# Designing a minibinder against a RimJ/RimL family N-acetyltransferase

The starting design is a helical minibinder of 76 residues that sits mainly against a helix of its target, a RimJ/RimL family protein N-acetyltransferase from Rhodobacterales. Nothing here has been measured: the structures and all effects on binding are computed.

Target sequence: MTIPLTSAPVLETERLILRGPLRSDLPELTHFMTSSPRMEAQGEAISKEQAWFAFLTGVGHWQWHGFGFFTLVERGQSRPIGRVGLLKHSNWPKVELAWHLFEGAEGSGYATEAGQAVRRWAYQEHGFNQLVSYIDHKNHRSQAVAKRLGAKSDGTRADHEPDAEVWTHLPEPI

Starting binder: KKKEYEKFAFILLKKIKDEALPAIVANEMKFFINYDKGKTLLDFKKEFGPELDEEQRKEFLKTFDEAYEEFLKSLQ

Predicted structure:
Amino acid sequence: MTIPLTSAPVLETERLILRGPLRSDLPELTHFMTSSPRMEAQGEAISKEQAWFAFLTGVGHWQWHGFGFFTLVERGQSRPIGRVGLLKHSNWPKVELAWHLFEGAEGSGYATEAGQAVRRWAYQEHGFNQLVSYIDHKNHRSQAVAKRLGAKSDGTRADHEPDAEVWTHLPEPI
Amino acid sequence: KKKEYEKFAFILLKKIKDEALPAIVANEMKFFINYDKGKTLLDFKKEFGPELDEEQRKEFLKTFDEAYEEFLKSLQ
């Protein structure tokens, strides 16, 4: 028997369950990553192997850091509708809050709802006092989510991704 | 170089039999490929793995060598 995929907790919001990745999430994630207009607009074809690599990376991120992407599921449902989570590279001074909703789940405020829950968890459980989001300057949908989360950008671009603006999240009031 | 190292990663991950090891290796390889400039795949082999248990490290090293040989042939 293998060890569980992740140690991710279960977080609950009004409409969502946020949980760790499951092997059964892979088909829906693969479809999103290989068919997403946003990924195609970034100029690279995404293969099934790249989607598989991204899934494994997400599981490993949890194992390595104790945080990562949560899989979003609507209450009472089992099918994943997206991912929201925390990303860190060892060379980065700050942790990124990121979100990706699958086709059909957009436009209901789910990214904002889940983002608030993940950010609160990050501050409470890991003692982070500031998160960032790296959002392509052309990605108006994600910029709108960042604004609703109360994040701000001054137009500064990310060093590792010149097309992305840095959006800074502030700690929630005590 | 990133595309070639990703190709190696796919070869390696497909050969690993342990159920937990692929995720650990994938996470470390993603960071290596994206951020450890100037280092080779052999540097990765040498530096990664102290945190693995004995069985996982043994499988990693063996599988790495097999994947590396296959990867080099694919460049010809």

From the binder's first helix, Phe10 and Leu13 meet target Phe53, and Lys14 forms a salt bridge with target Glu49. The second helix runs along the target from Phe53 to Trp64 and reaches the loop bearing target His89 and Trp92. The third helix brings Glu51 against target Trp64.

1. What happens if we change Asn27 to His in the binder's second helix? The modelled interaction gets stronger. Asparagine rests against target Gly60 and His61. Histidine keeps both, reaches target Trp64 and hydrogen-bonds to target His65, probably because its ring offers a flat face as well as polar nitrogens. This becomes the best design so far.

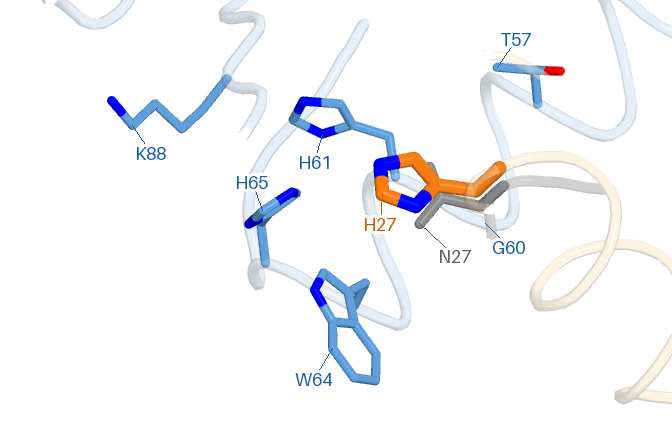
Binder Asn27 to His, with the old side chain gray, the new one orange, and target residues including Gly60, His61, Trp64 and His65 blue. In every panel, a dashed line is a polar contact in that particular model; the description keeps to bonds found in a majority of the models.

2. How does Glu6 to Ser, in the binder's first helix, fare? The predicted effect is strongly negative. Glutamate only grazes target Gln50 and Phe53, yet with serine the binder has no reliable placement. Serine is shorter and less favorable to helices, but such light contacts do not explain so large a loss.

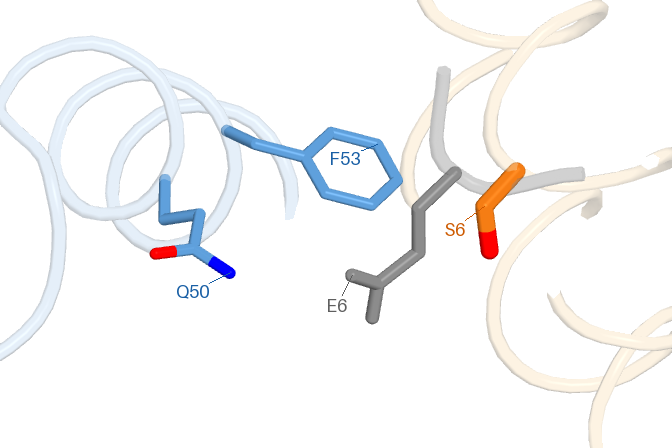
Binder Glu6 to Ser, beside target Gln50 and Phe53.

3. What does His27 to Gln do for the binder? The modelled interaction gets much weaker, and no dependable bound arrangement emerges. Glutamine can form hydrogen bonds, but its flexible amide may be unable to hold target Trp64 and His65 together as the ring does.

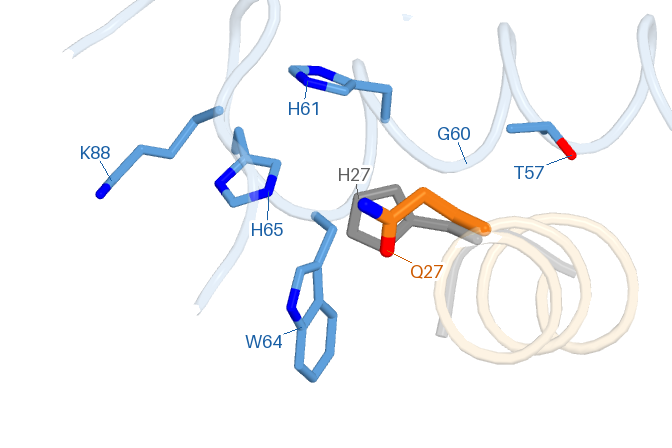
Binder His27 to Gln, near target His61, Trp64 and His65.

4. What if the binder's second helix takes both Glu19 to Leu and Phe32 to Met? The pair has a large negative predicted effect, leaving the complex uncertain. Glu19 brushes target Arg23, while Phe32 has no lasting target contact. Leucine may remove a charge attraction, or methionine may disturb the binder's own packing, and we cannot separate the two.

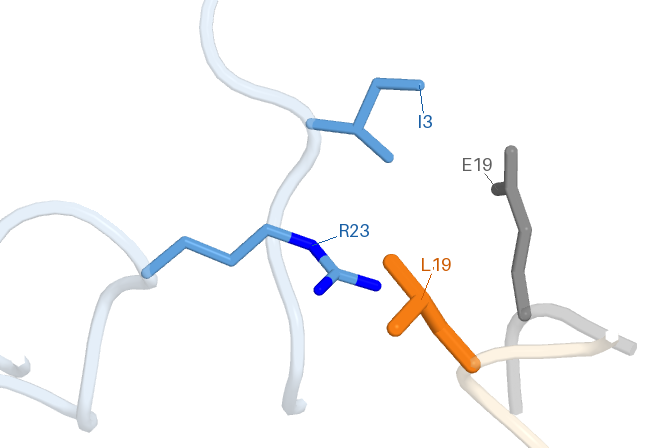
Binder Glu19 to Leu, laid onto the earlier design's pose, with target Ile3 and Arg23.

5. And Ala20 to Tyr with Ile24 to Val, on the same helix? The modelled interaction gets weaker. Both original residues lightly touch target Gln63, and isoleucine also skims target Gly60. Afterwards, tyrosine lies against target Gln63 and valine against target Trp64. The contacts look closer, so they do not explain the loss.

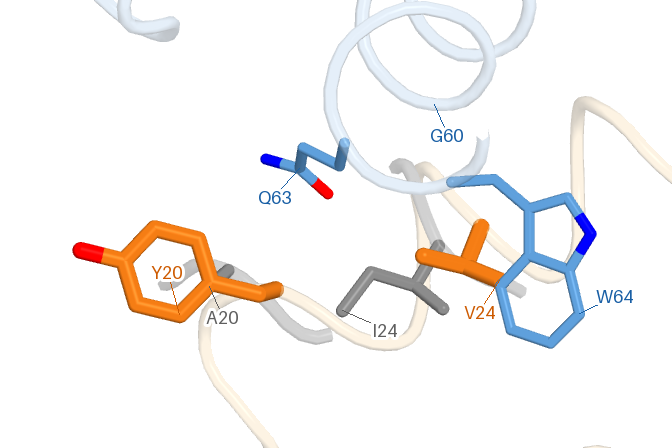
Binder Ala20 to Tyr and Ile24 to Val, with target Gly60, Gln63 and Trp64.

6. Where do Ala23 to Ser and Lys30 to Tyr, also in that helix, take us? The predicted effect is about neutral. Serine keeps alanine's contact with target Val59, and tyrosine's ring takes over from lysine's chain against target Phe53 and Thr57. The backbone of binder Ala26 gains a hydrogen bond to target Thr57, while binder Pro22 loses target Leu56. These changes may offset each other, and neither mutation is kept.

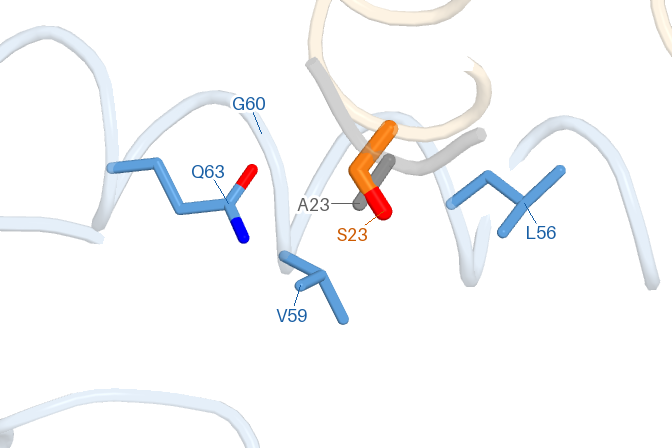
Binder Ala23 to Ser, among target Leu56, Val59, Gly60 and Gln63.

7. What follows from changing binder His27 to Ser? Here the predicted effect is negative. Serine nestles against target Thr57 and Gly60, giving up target His61, Trp64 and His65. Elsewhere, the binder's Ala26 backbone bonds to target Thr57 and its Phe48 meets target Trp64, but its Pro22 leaves target Leu56. The gains apparently fall short of the losses, and histidine stays.

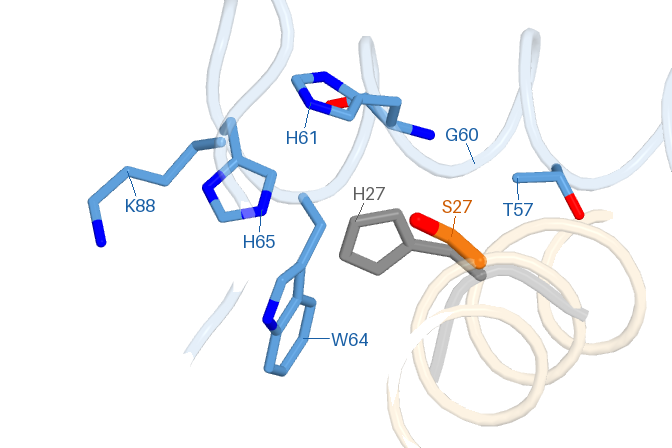
Binder His27 to Ser, with target Thr57, Gly60, Trp64 and His65.

8. What about Asp36 to Asn, in a binder loop? The modelled interaction becomes far weaker, and the binder cannot be placed with confidence. Aspartate has no consistent target contact in the best design so far, so contacts offer no explanation. Because the mutation preserves size, the negative charge may matter, perhaps to the loop's shape.

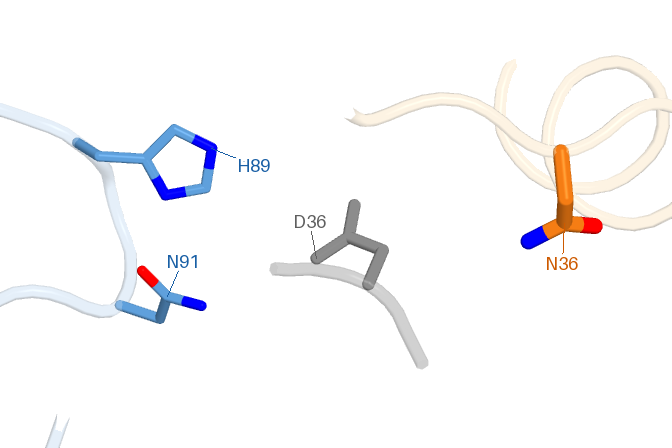
Binder Asp36 to Asn, overlaid on the earlier design's pose, near target His89 and Asn91.

9. How does the binder respond to Phe10 to Trp together with Asp36 to Leu? The predicted effect is sharply negative, with no trustworthy complex. Phenylalanine fits against target Glu49, Gln50 and Phe53, where tryptophan might be too bulky. But replacing Asp36 has already proved costly alone, so we cannot single out the larger ring.

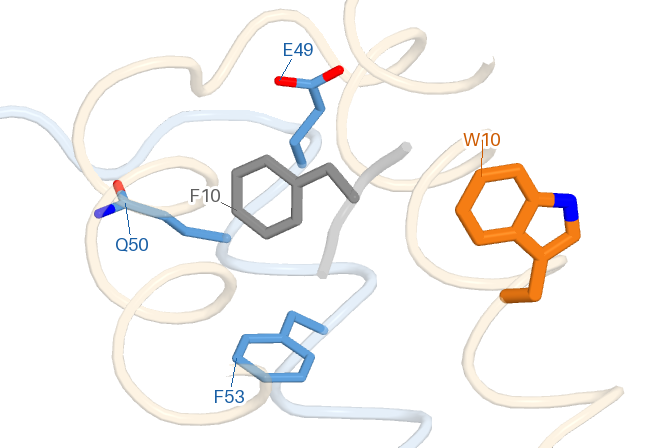
Binder Phe10 to Trp, laid onto the earlier design's pose, with target Glu49, Gln50 and Phe53.

10. What would you expect from binder His27 to Ala? A much weaker modelled interaction results, and the binder's position becomes uncertain. A methyl group cannot hydrogen-bond to target His65 and probably cannot reach target Trp64. Serine loses those contacts too at less cost, so this is only a partial explanation.

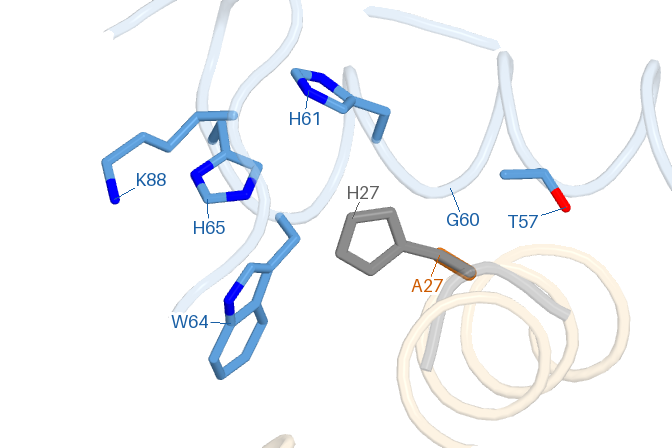
Binder His27 to Ala, beside target Gly60, His61, Trp64 and His65.

11. What comes of Tyr35 to Asn, at the end of the binder's second helix? The modelled interaction weakens. Tyrosine makes glancing contact with target His89, Trp92 and His160, whereas asparagine only skims target Ser90. A broad aromatic side chain seems to suit this cluster of rings, even when loosely placed.

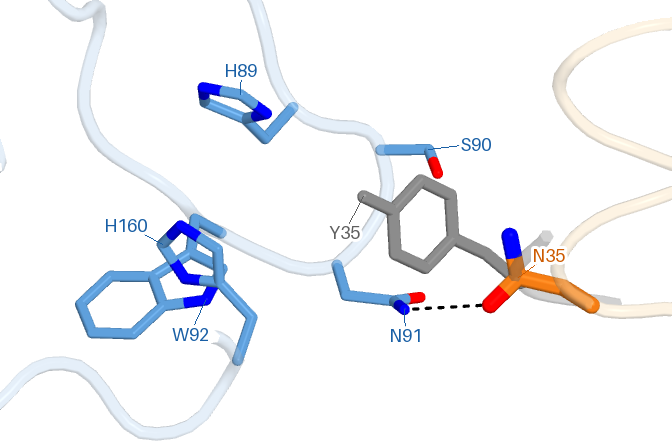
Binder Tyr35 to Asn, with target His89, Ser90, Trp92 and His160.

12. Back in the binder's first helix, what does Leu13 to Lys do? Its predicted effect is negative and large, and no clear binding position remains. Leucine lies against target Trp52 and Phe53. Lysine would bring a charge to that hydrophobic patch, where shedding its water is likely to be costly.

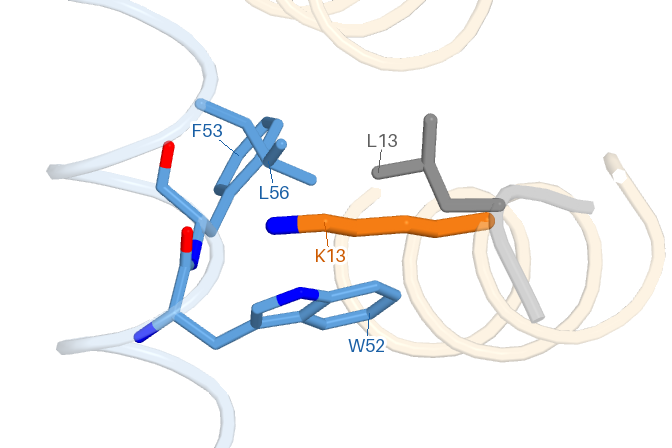
Binder Leu13 to Lys, overlaid on the earlier design's pose, with target Trp52, Phe53 and Leu56.

13. What if we combine Ala26 to Leu and His27 to Asn in the binder? The modelled interaction gets far weaker, with no convincing placement. Restoring asparagine gives up histidine's bond to target His65, but the starting design sits on the target with that same asparagine. This points to leucine, which may be too large for alanine's place against target Phe53 and Leu56.

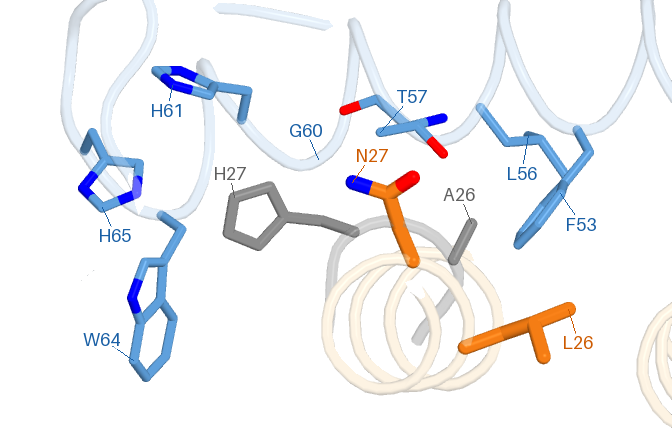
Binder Ala26 to Leu and His27 to Asn, laid onto the earlier design's pose, with target Phe53, Leu56, Gly60 and His65.

14. How do Pro22 to Gln and His27 to Ser act together in the binder's second helix? The predicted effect is strongly positive, making this the best design so far. Glutamine keeps proline's contact with target Leu56, while serine sits against target Thr57 and Gly60 and loses histidine's longer reach. The binder's Ala26 backbone bonds to target Thr57, and its Phe31 gains target His61 and Leu87. Design 7 differs only in having proline, so glutamine makes the difference when serine is present. Unlike proline, it has a backbone NH and more freedom, which may let the helix settle while still holding target Leu56.

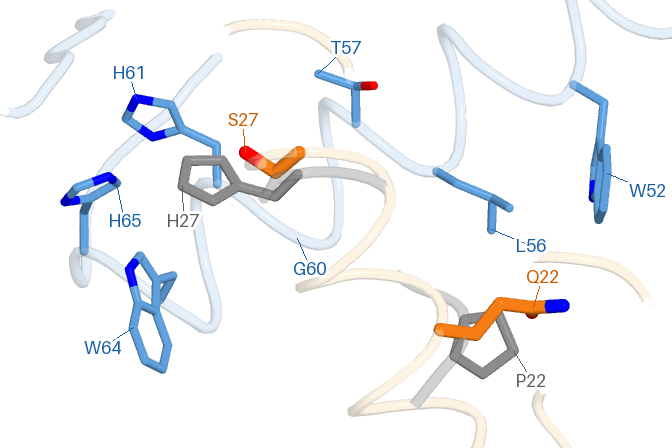
Binder Pro22 to Gln and His27 to Ser, with target Leu56, Thr57, Gly60 and His65.

15. From there, what does binder Ser27 to Leu bring? The modelled interaction is essentially unchanged. Leucine keeps target Gly60 and trades target Thr57 for His61 and Trp64, and binder Pro50 also reaches that tryptophan. Meanwhile, the binder's Ala26 loses its bond to target Thr57, its Glu28 leaves target Trp64, and its Phe31 leaves target His61. The exchange appears even, and serine stays.

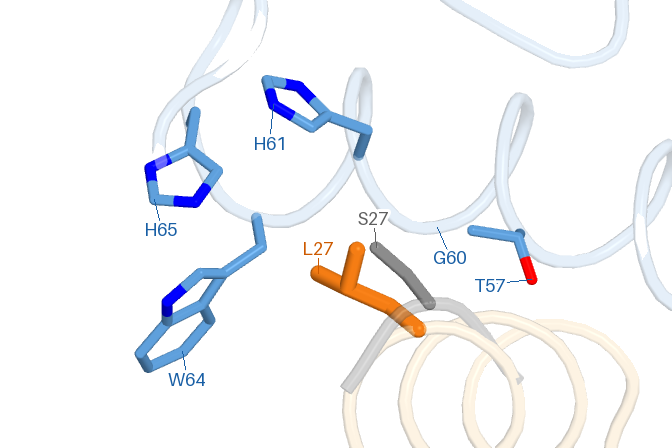
Binder Ser27 to Leu, near target Thr57, Gly60, His61 and Trp64.

The best design overall is design 14, which differs from the start by Pro22 to Gln and Asn27 to Ser. Its modelled interaction is far stronger than the starting one, and its interface is predicted with confidence.

Final binder: KKKEYEKFAFILLKKIKDEALQAIVASEMKFFINYDKGKTLLDFKKEFGPELDEEQRKEFLKTFDEAYEEFLKSLQ

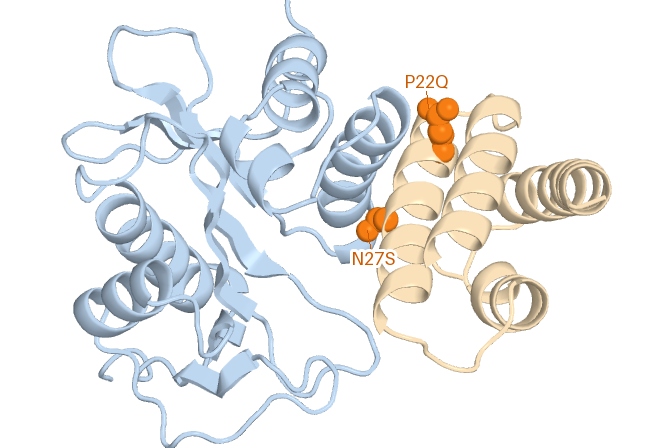
The final complex, with the target pale blue, the binder pale orange, and the changed side chains, Gln22 and Ser27, as orange spheres.

So what does this target want? The predictions favor hydrophobic cover for target Trp52, Phe53 and Leu56, supplied by binder Phe10, Leu13, Met29, Ile33 and a small Ala26, whose backbone bonds to target Thr57. Aromatic binder residues Phe31 and Tyr35 meet target His89 and Trp92, while binder Ile24, Glu28, Phe48, Glu51 and Leu52 surround target Trp64. In the final complex, binder Lys14 and Glu19 form salt bridges with target Glu49 and Arg23, and binder Glu6 and Asp36 hydrogen-bond to target Gln50 and Asn91.

The preference at binder position 27 appears to depend on position 22. With proline there, histidine is the best residue tried, whereas with the favored glutamine, serine and leucine do about equally well. The predictions argue against a charge at binder position 13, probably against bulk at 26, and against giving up Glu6, Tyr35 or Asp36, even when their contacts look faint or absent.